Student: How can a nanobody cover a hydrophobic patch while satisfying the charged and polar groups around it? That is the problem posed by the RCK N-terminal domain of YugO, a putative potassium channel protein from Bacillus subtilis.

Target: RDHIILIGWNEKTNRLLKDLQLAAPSKTVVLIDESLTEGPLIENVHFIRGHAADDGTLKRANITEAESVMITADQYKSETDADMLSVLTLLSVKGLNPLAYCIVEILTDRFVTNAERAGANQIIG

Starting nanobody: QVQLQESGGGLVQAGGSLRLSCTTSGFTILFGALSWFRQAPGEEREFVGEIFFLDFEPRYADSVKGRFTISRDNAKNTFYLQMNSLKTEDTAVYYCARGKRNSRSYYNVEAHDPWGQGTQVTVSS

Co-folded model of the target and the binder:
Amino acid sequence: RDHIILIGWNEKTNRLLKDLQLAAPSKTVVLIDESLTEGPLIENVHFIRGHAADDGTLKRANITEAESVMITADQYKSETDADMLSVLTLLSVKGLNPLAYCIVEILTDRFVTNAERAGANQIIG
Amino acid sequence: QVQLQESGGGLVQAGGSLRLSCTTSGFTILFGALSWFRQAPGEEREFVGEIFFLDFEPRYADSVKGRFTISRDNAKNTFYLQMNSLKTEDTAVYYCARGKRNSRSYYNVEAHDPWGQGTQVTVSS
Repeated sequence: RDHIILIGWNEKTNRLLKDLQLAAPSKTVVLIDESLTEGPLIENVHFIRGHAADDGTLKRANITEAESVMITADQYKSETDADMLSVLTLLSVKGLNPLAYCIVEILTDRFVTNAERAGANQIIG
Repeated sequence: QVQLQESGGGLVQAGGSLRLSCTTSGFTILFGALSWFRQAPGEEREFVGEIFFLDFEPRYADSVKGRFTISRDNAKNTFYLQMNSLKTEDTAVYYCARGKRNSRSYYNVEAHDPWGQGTQVTVSS
């Protein structure tokens, strides 16, 4: 509870996990990734394999109690497809927890407005 | 509840230095763009600078570039504004805020919530 959800396993989320272990070692983190078969073996980090836009996956991550969610772009998709998936994921997150602070990576300018309208608290990319 | 509290303001002679602190609670400081704004009497709040949780380079308003430096201490949930070579026009109430960052709105007051209560900085000639 009061946990952080990281969506996508990549260099950004790996770096963030290292920073959190130093700065807030007792903070619980839930990592969601569709393709990774097993999560990193890190204390207070829990892994869920699944599609992040799926309500079932988000409920398994206890989305309603999350402090913050970070949505990173799917590195295996085109920039357009990755951004469409990220906005869809953001909509699912905000539908289940409108109060969560959401950080979304957006790769193309055309989807920045969609992410803002979908409720992004911060857009990176 | 998410809260921010500024401290470190005071009276300083032109050419001098001052360091402001913004202590945060209710969220993990690594998850948010954190910004400094200032407001001179009779004027609107204006952007001073911002810092990001992923160690991206801080961004500054042109009027303070080279004189002000933003840094953070993740372990203390605190970020700082180091002000050097102060001028009388730097006299203002300084606020810290948590904000949204995107290509179009990082300098907009409306894109920030919550705000601290402010700390007065007075630069005498």

Tutor: Initially, the binder's Leu30, Phe31 and Phe53 cover a patch that includes the target's Ile4, Leu16, Met70 and Ile103. Numbering is sequential along each chain, not an antibody scheme. All structures and outcomes here are computed rather than measured, so real binding may differ.

Student: What happens with Phe31 to Leu in CDR1, plus Leu54 to Phe in CDR2?

Tutor: There is a slight predicted gain, and this variant becomes the parent sequence. Leu31 keeps the target's Ile4, Leu16 and Ile103 but gives up Leu6, Ser68 and Met70. Phe54 loses a backbone hydrogen bond to target Arg15 while reaching Lys12, Met70 and Ile124. Neither change can be credited separately.

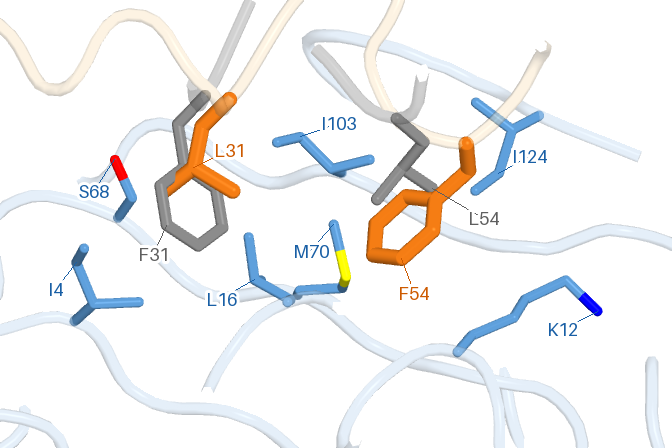
Phe31 to Leu and Leu54 to Phe near target Ile4, Leu16 and Met70, with old side chains gray, new ones orange and target residues blue. Each close-up shows one of several predicted models, with close polar atoms joined by dashes; some don't hold up in repeat predictions, and the text doesn't count them.

Student: And Phe53 to Thr, in CDR2?

Tutor: Predicted binding is about the same, so the parent sequence stays. The ring's contacts with target Leu16 and Asp19 give way to backbone and side-chain hydrogen bonds with Gln122, perhaps an even trade.

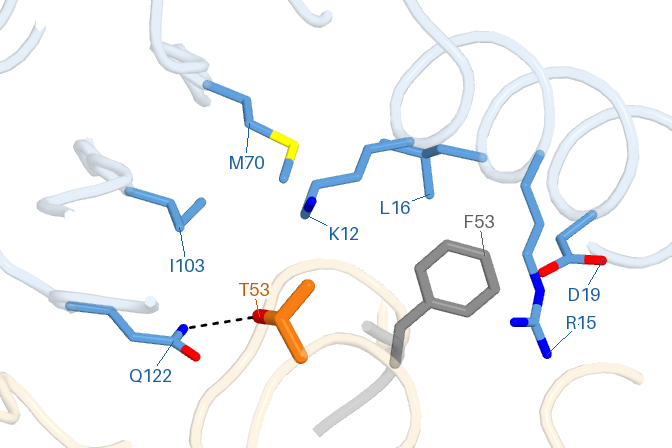
Phe53 to Thr, with target Leu16, Asp19 and Gln122.

Student: What about Phe54 to Lys, with Arg104 to Trp in CDR3?

Tutor: This variant underperforms in silico. Phe54 lies against target Lys12, Leu16, Met70 and Ile124, and Arg104 against Val112, but neither replacement can be placed reliably. A charge on that greasy surface may be costly, though this is only an inference.

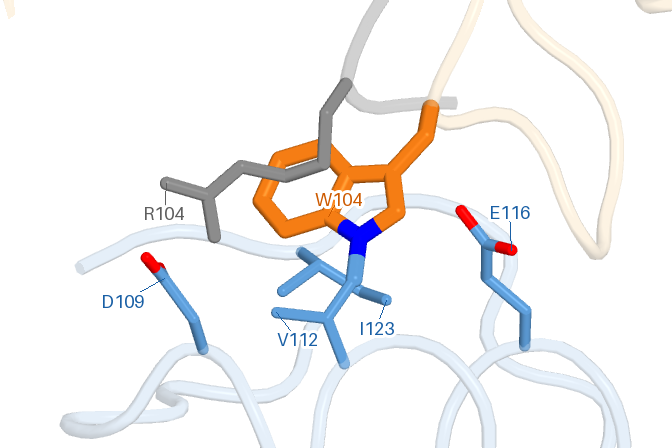
Arg104 to Trp, with target Asp109, Val112 and Glu116.

Student: Suppose Phe53 to Thr comes with Lys100 to Val, in CDR3?

Tutor: The pair is predicted to bind better, and both changes are kept. Thr53 again bonds to target Gln122, while Val100 retains the lysine's backbone hydrogen bond to target Asn121. Since Thr53 alone is neutral, Val100 seems to matter, by itself or in combination. The contacts don't show why.

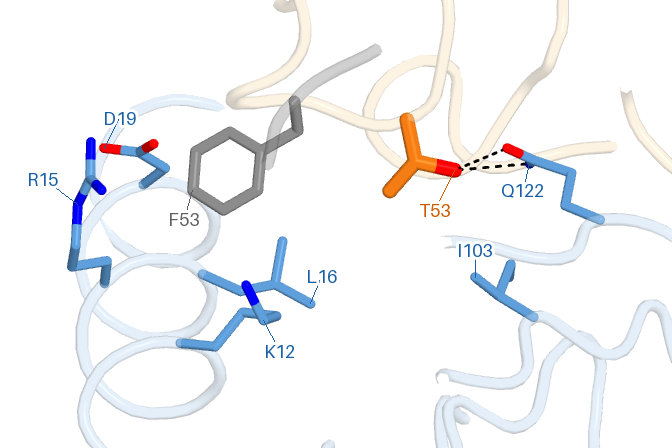
Phe53 to Thr in the paired variant, with target Leu16 and Gln122.

Student: How does Thr28 to Phe fare, in CDR1?

Tutor: It makes little predicted difference and isn't kept. Threonine touches target Ile4 and hydrogen-bonds to Glu67. Phenylalanine forfeits those bonds but spreads onto target Leu20, Ala24 and Lys27, which may compensate. The binder's Asp55 also loses its salt bridge to target Arg15.

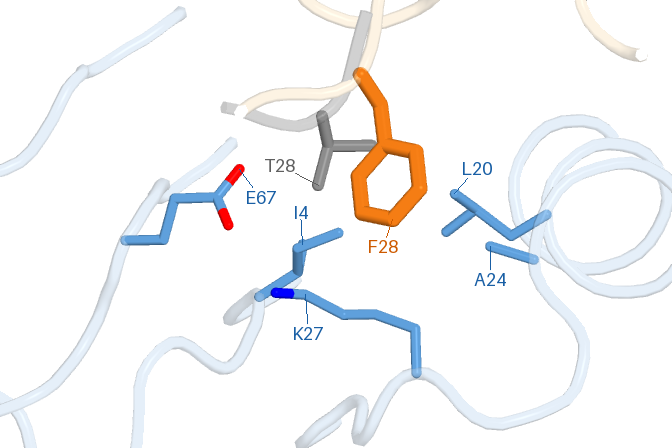
Thr28 to Phe, with target Ile4, Leu20 and Glu67.

Student: And Phe27 to Met in CDR1, with Arg98 to Ile in CDR3?

Tutor: The predicted effect is negative. Ile98 meets target Gln122 where arginine meets Tyr101, and position 27, previously just grazing target Glu67, now rests on Tyr101. The binder shifts, drawing its Leu30 off target Asp19 and Leu20. Either change could be responsible.

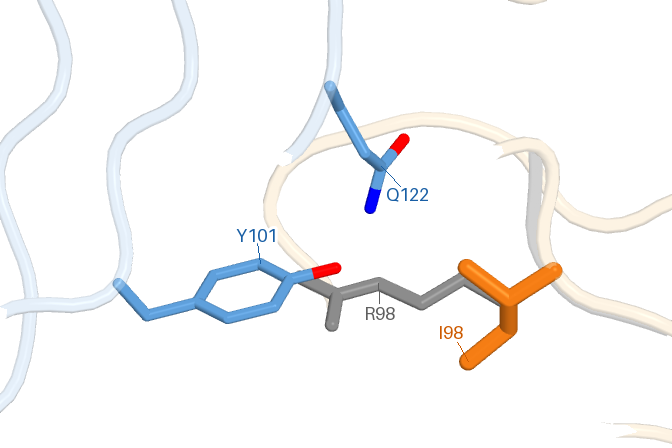
Arg98 to Ile near target Tyr101 and Gln122, with the old binder overlaid on the new pose.

Student: What does Asp55 to Trp do, in CDR2?

Tutor: That variant is predicted to bind more weakly. Tryptophan reaches target Lys12, Met70, Thr72, Glu105 and Ile124, but the salt bridge to Arg15 disappears, and binder Leu31 leaves target Ile103. The new surface apparently doesn't repay what it displaces.

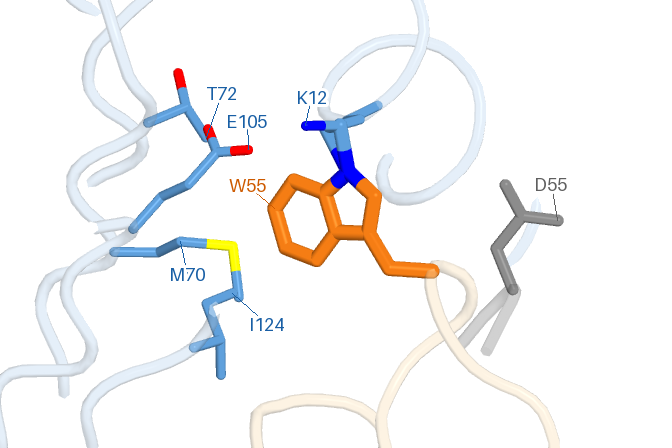
Asp55 to Trp near target Lys12, Met70 and Ile124, with the old binder overlaid on the new pose.

Student: What about Asn102 to Gly, in CDR3?

Tutor: It outperforms the parent sequence in silico and is carried forward. The main-chain hydrogen bond moves from target Asn121 to Ala120, and contact with Ile123 goes. Glycine allows backbone angles that other residues resist, so the loop may settle with less strain.

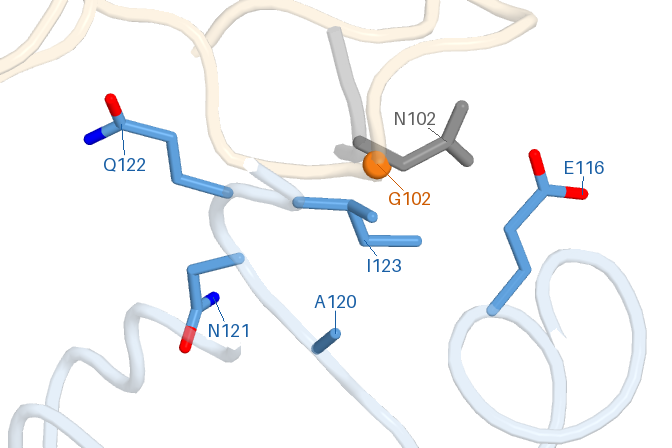
Asn102 to Gly, with target Ala120, Asn121 and Ile123.

Student: And Thr28 to Met?

Tutor: The prediction hardly moves, so threonine stays. Methionine keeps the backbone bond to target Glu67, loses the side-chain bond, and touches Ala24 instead of Ile4. New contacts from binder Phe27 to target Glu67 and Tyr101 may offset that.

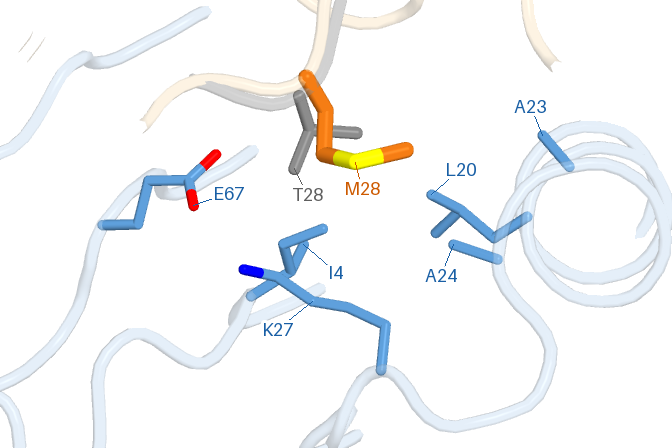
Thr28 to Met, with target Ile4, Ala24 and Glu67.

Student: What if Phe52 to Asn accompanies Asp55 to Trp in CDR2?

Tutor: That brings a slight predicted loss. Asn52 sits more fully against target Gln122, and Trp55 lies along target Glu11, Lys12 and Arg15 without aspartate's salt bridge. Binder Phe54 also leaves target Met70. The missing charge pair is a plausible cause, though not isolated here.

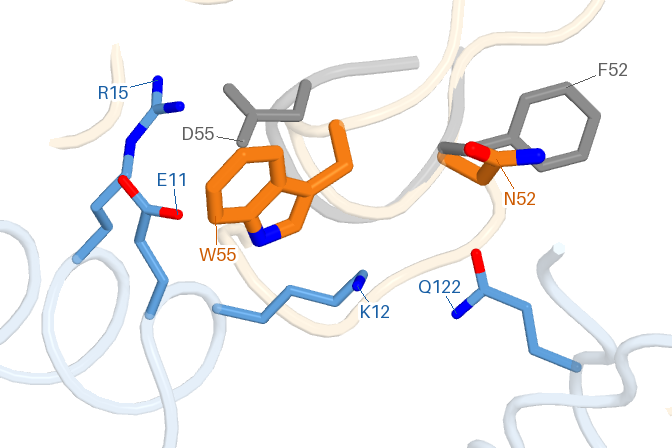
Phe52 to Asn and Asp55 to Trp, with target Glu11, Lys12, Arg15 and Gln122.

Student: How about Phe27 to Arg with Arg104 to Leu?

Tutor: This variant is predicted to bind far worse. Arg27 gains a salt bridge to target Asp2 but sits near the target's positive Lys27, and binder Thr28 loses its hold on target Ile4 and Glu67. Leu104 preserves the arginine's contacts with target Val112 and Glu116. That suggests trouble in CDR1, without clearing Leu104.

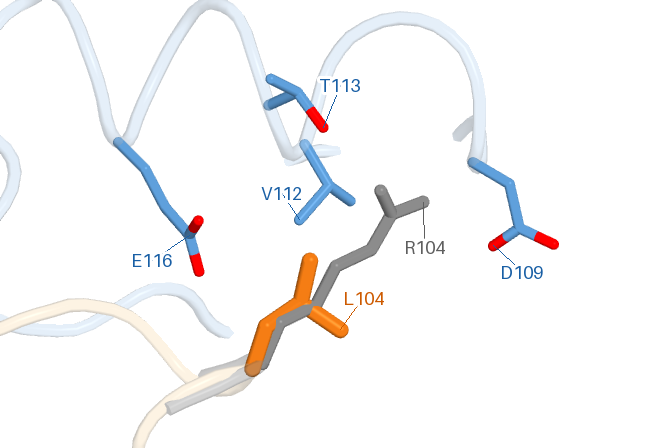
Arg104 to Leu, with target Asp109, Val112 and Glu116.

Student: And Thr28 to His with Ala33 to Met, both in CDR1?

Tutor: The predicted effect is roughly neutral, and neither is kept. His28 exchanges target Ile4 and Glu67 for Leu20. Met33, like alanine, touches target Gln122 and bonds to Tyr101 through its backbone, so the longer side chain finds no new partner.

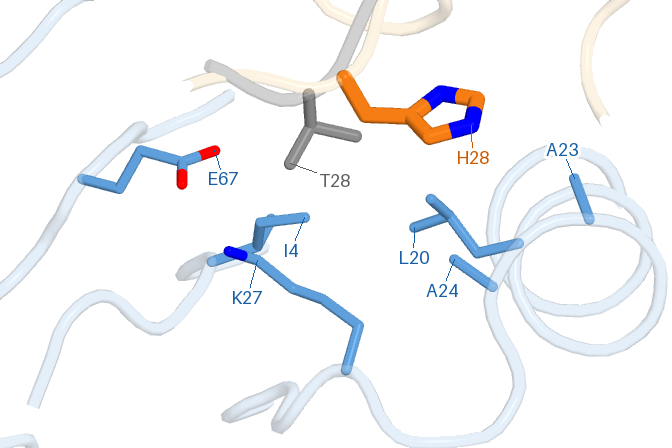
Thr28 to His, with target Ile4, Leu20 and Glu67.

Student: What does Phe54 to Tyr do?

Tutor: It comes out about level in silico and isn't adopted. Tyrosine hydrogen-bonds to the backbone of target Leu16 and meets Arg15 and Asp19, but leaves Lys12 and Met70. The polar gain may just balance the lost packing.

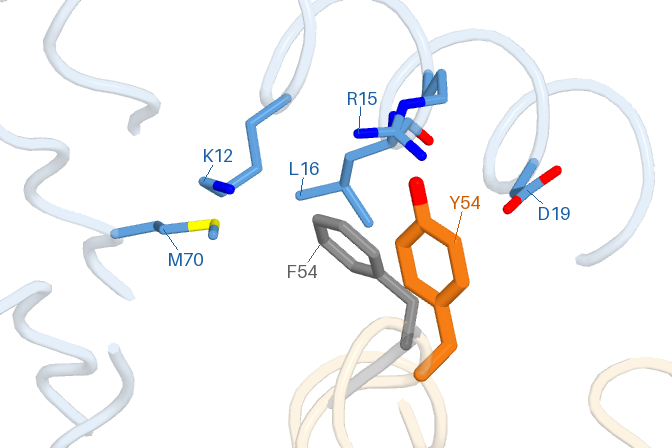
Phe54 to Tyr, with target Arg15, Leu16 and Asp19.

Student: And Phe54 to Leu, the starting residue?

Tutor: This is predicted to bind more tightly, and leucine joins the parent sequence. Both residues touch target Lys12, Leu16 and Met70, so the contacts don't explain it. A smaller, branched side chain may simply fit more comfortably in this background.

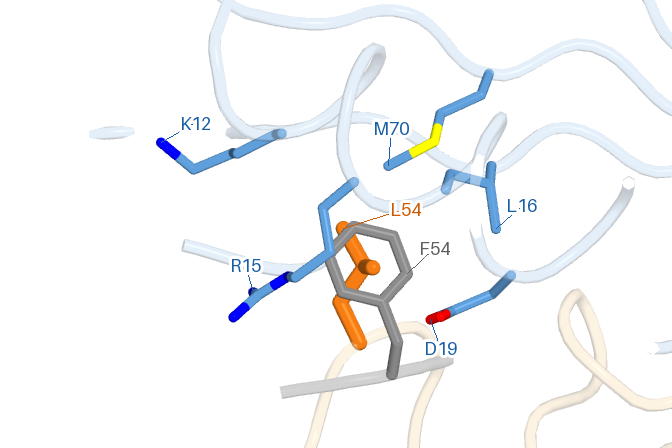
Phe54 to Leu, with target Lys12, Leu16 and Met70.

Student: What about Leu54 to Tyr, with Tyr107 to Pro in CDR3?

Tutor: Together they give a predicted loss. Tyr54 touches target Arg15, Leu16 and Met70 and bonds to the backbone of Lys12 and Leu16. Position 107 has no stable target contact either way. Tyrosine may fit less well than leucine, as the earlier comparisons suggest, or proline may disturb the loop.

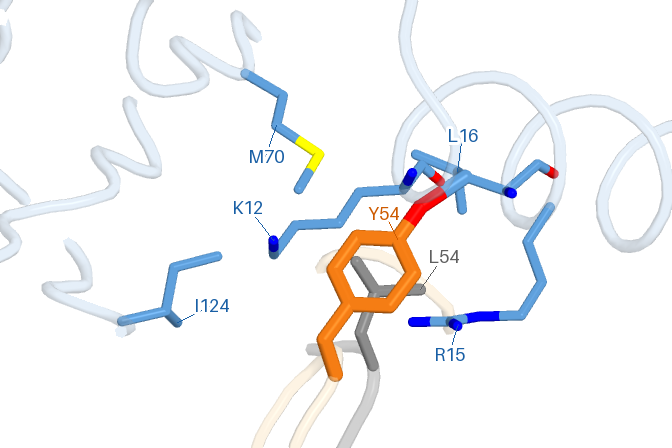
Leu54 to Tyr, with target Lys12, Arg15, Leu16 and Met70.

Student: Which design is best overall?

Tutor: The one carrying Phe31 to Leu, Phe53 to Thr, Lys100 to Val and Asn102 to Gly, with Leu54 restored. It is predicted to bind far better than the start, with a confidently modelled interface.

Final nanobody: QVQLQESGGGLVQAGGSLRLSCTTSGFTILLGALSWFRQAPGEEREFVGEIFTLDFEPRYADSVKGRFTISRDNAKNTFYLQMNSLKTEDTAVYYCARGVRGSRSYYNVEAHDPWGQGTQVTVSS

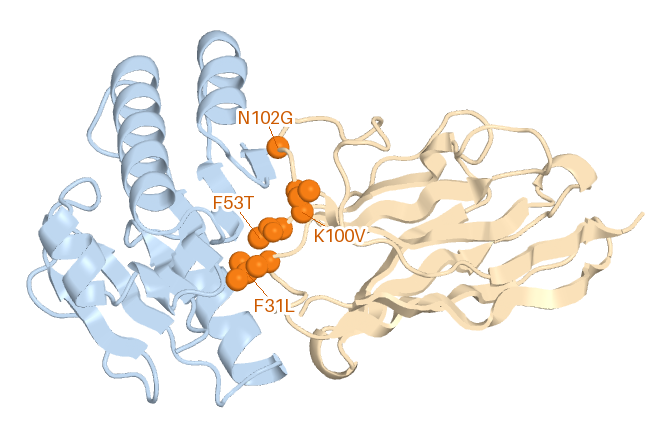
The final complex, with the target pale blue, the binder pale orange and side chains that differ from the start as orange spheres.

Student: So what does this target want from a binder?

Tutor: The predictions favor a binder with leucines at 30, 31 and 54 covering the patch around target Leu16, although position 30 is never varied. Alongside, the binder's Ala33, Thr53, Gly99, Val100 and Gly102 make backbone hydrogen bonds to the target's Tyr101 and its stretch from Ala120 to Gln122. Glycine is favored at 102, as is valine at 100 together with threonine at 53. Position 28 tolerates varied side chains.

They disfavor tryptophan in place of Asp55. Replacing Phe27, Arg98 or Arg104, or introducing Lys54 or Pro107, also looks risky, though that evidence comes only from paired changes. Overall, the predictions favor moderately sized hydrophobic side chains and a well-placed backbone over added bulk.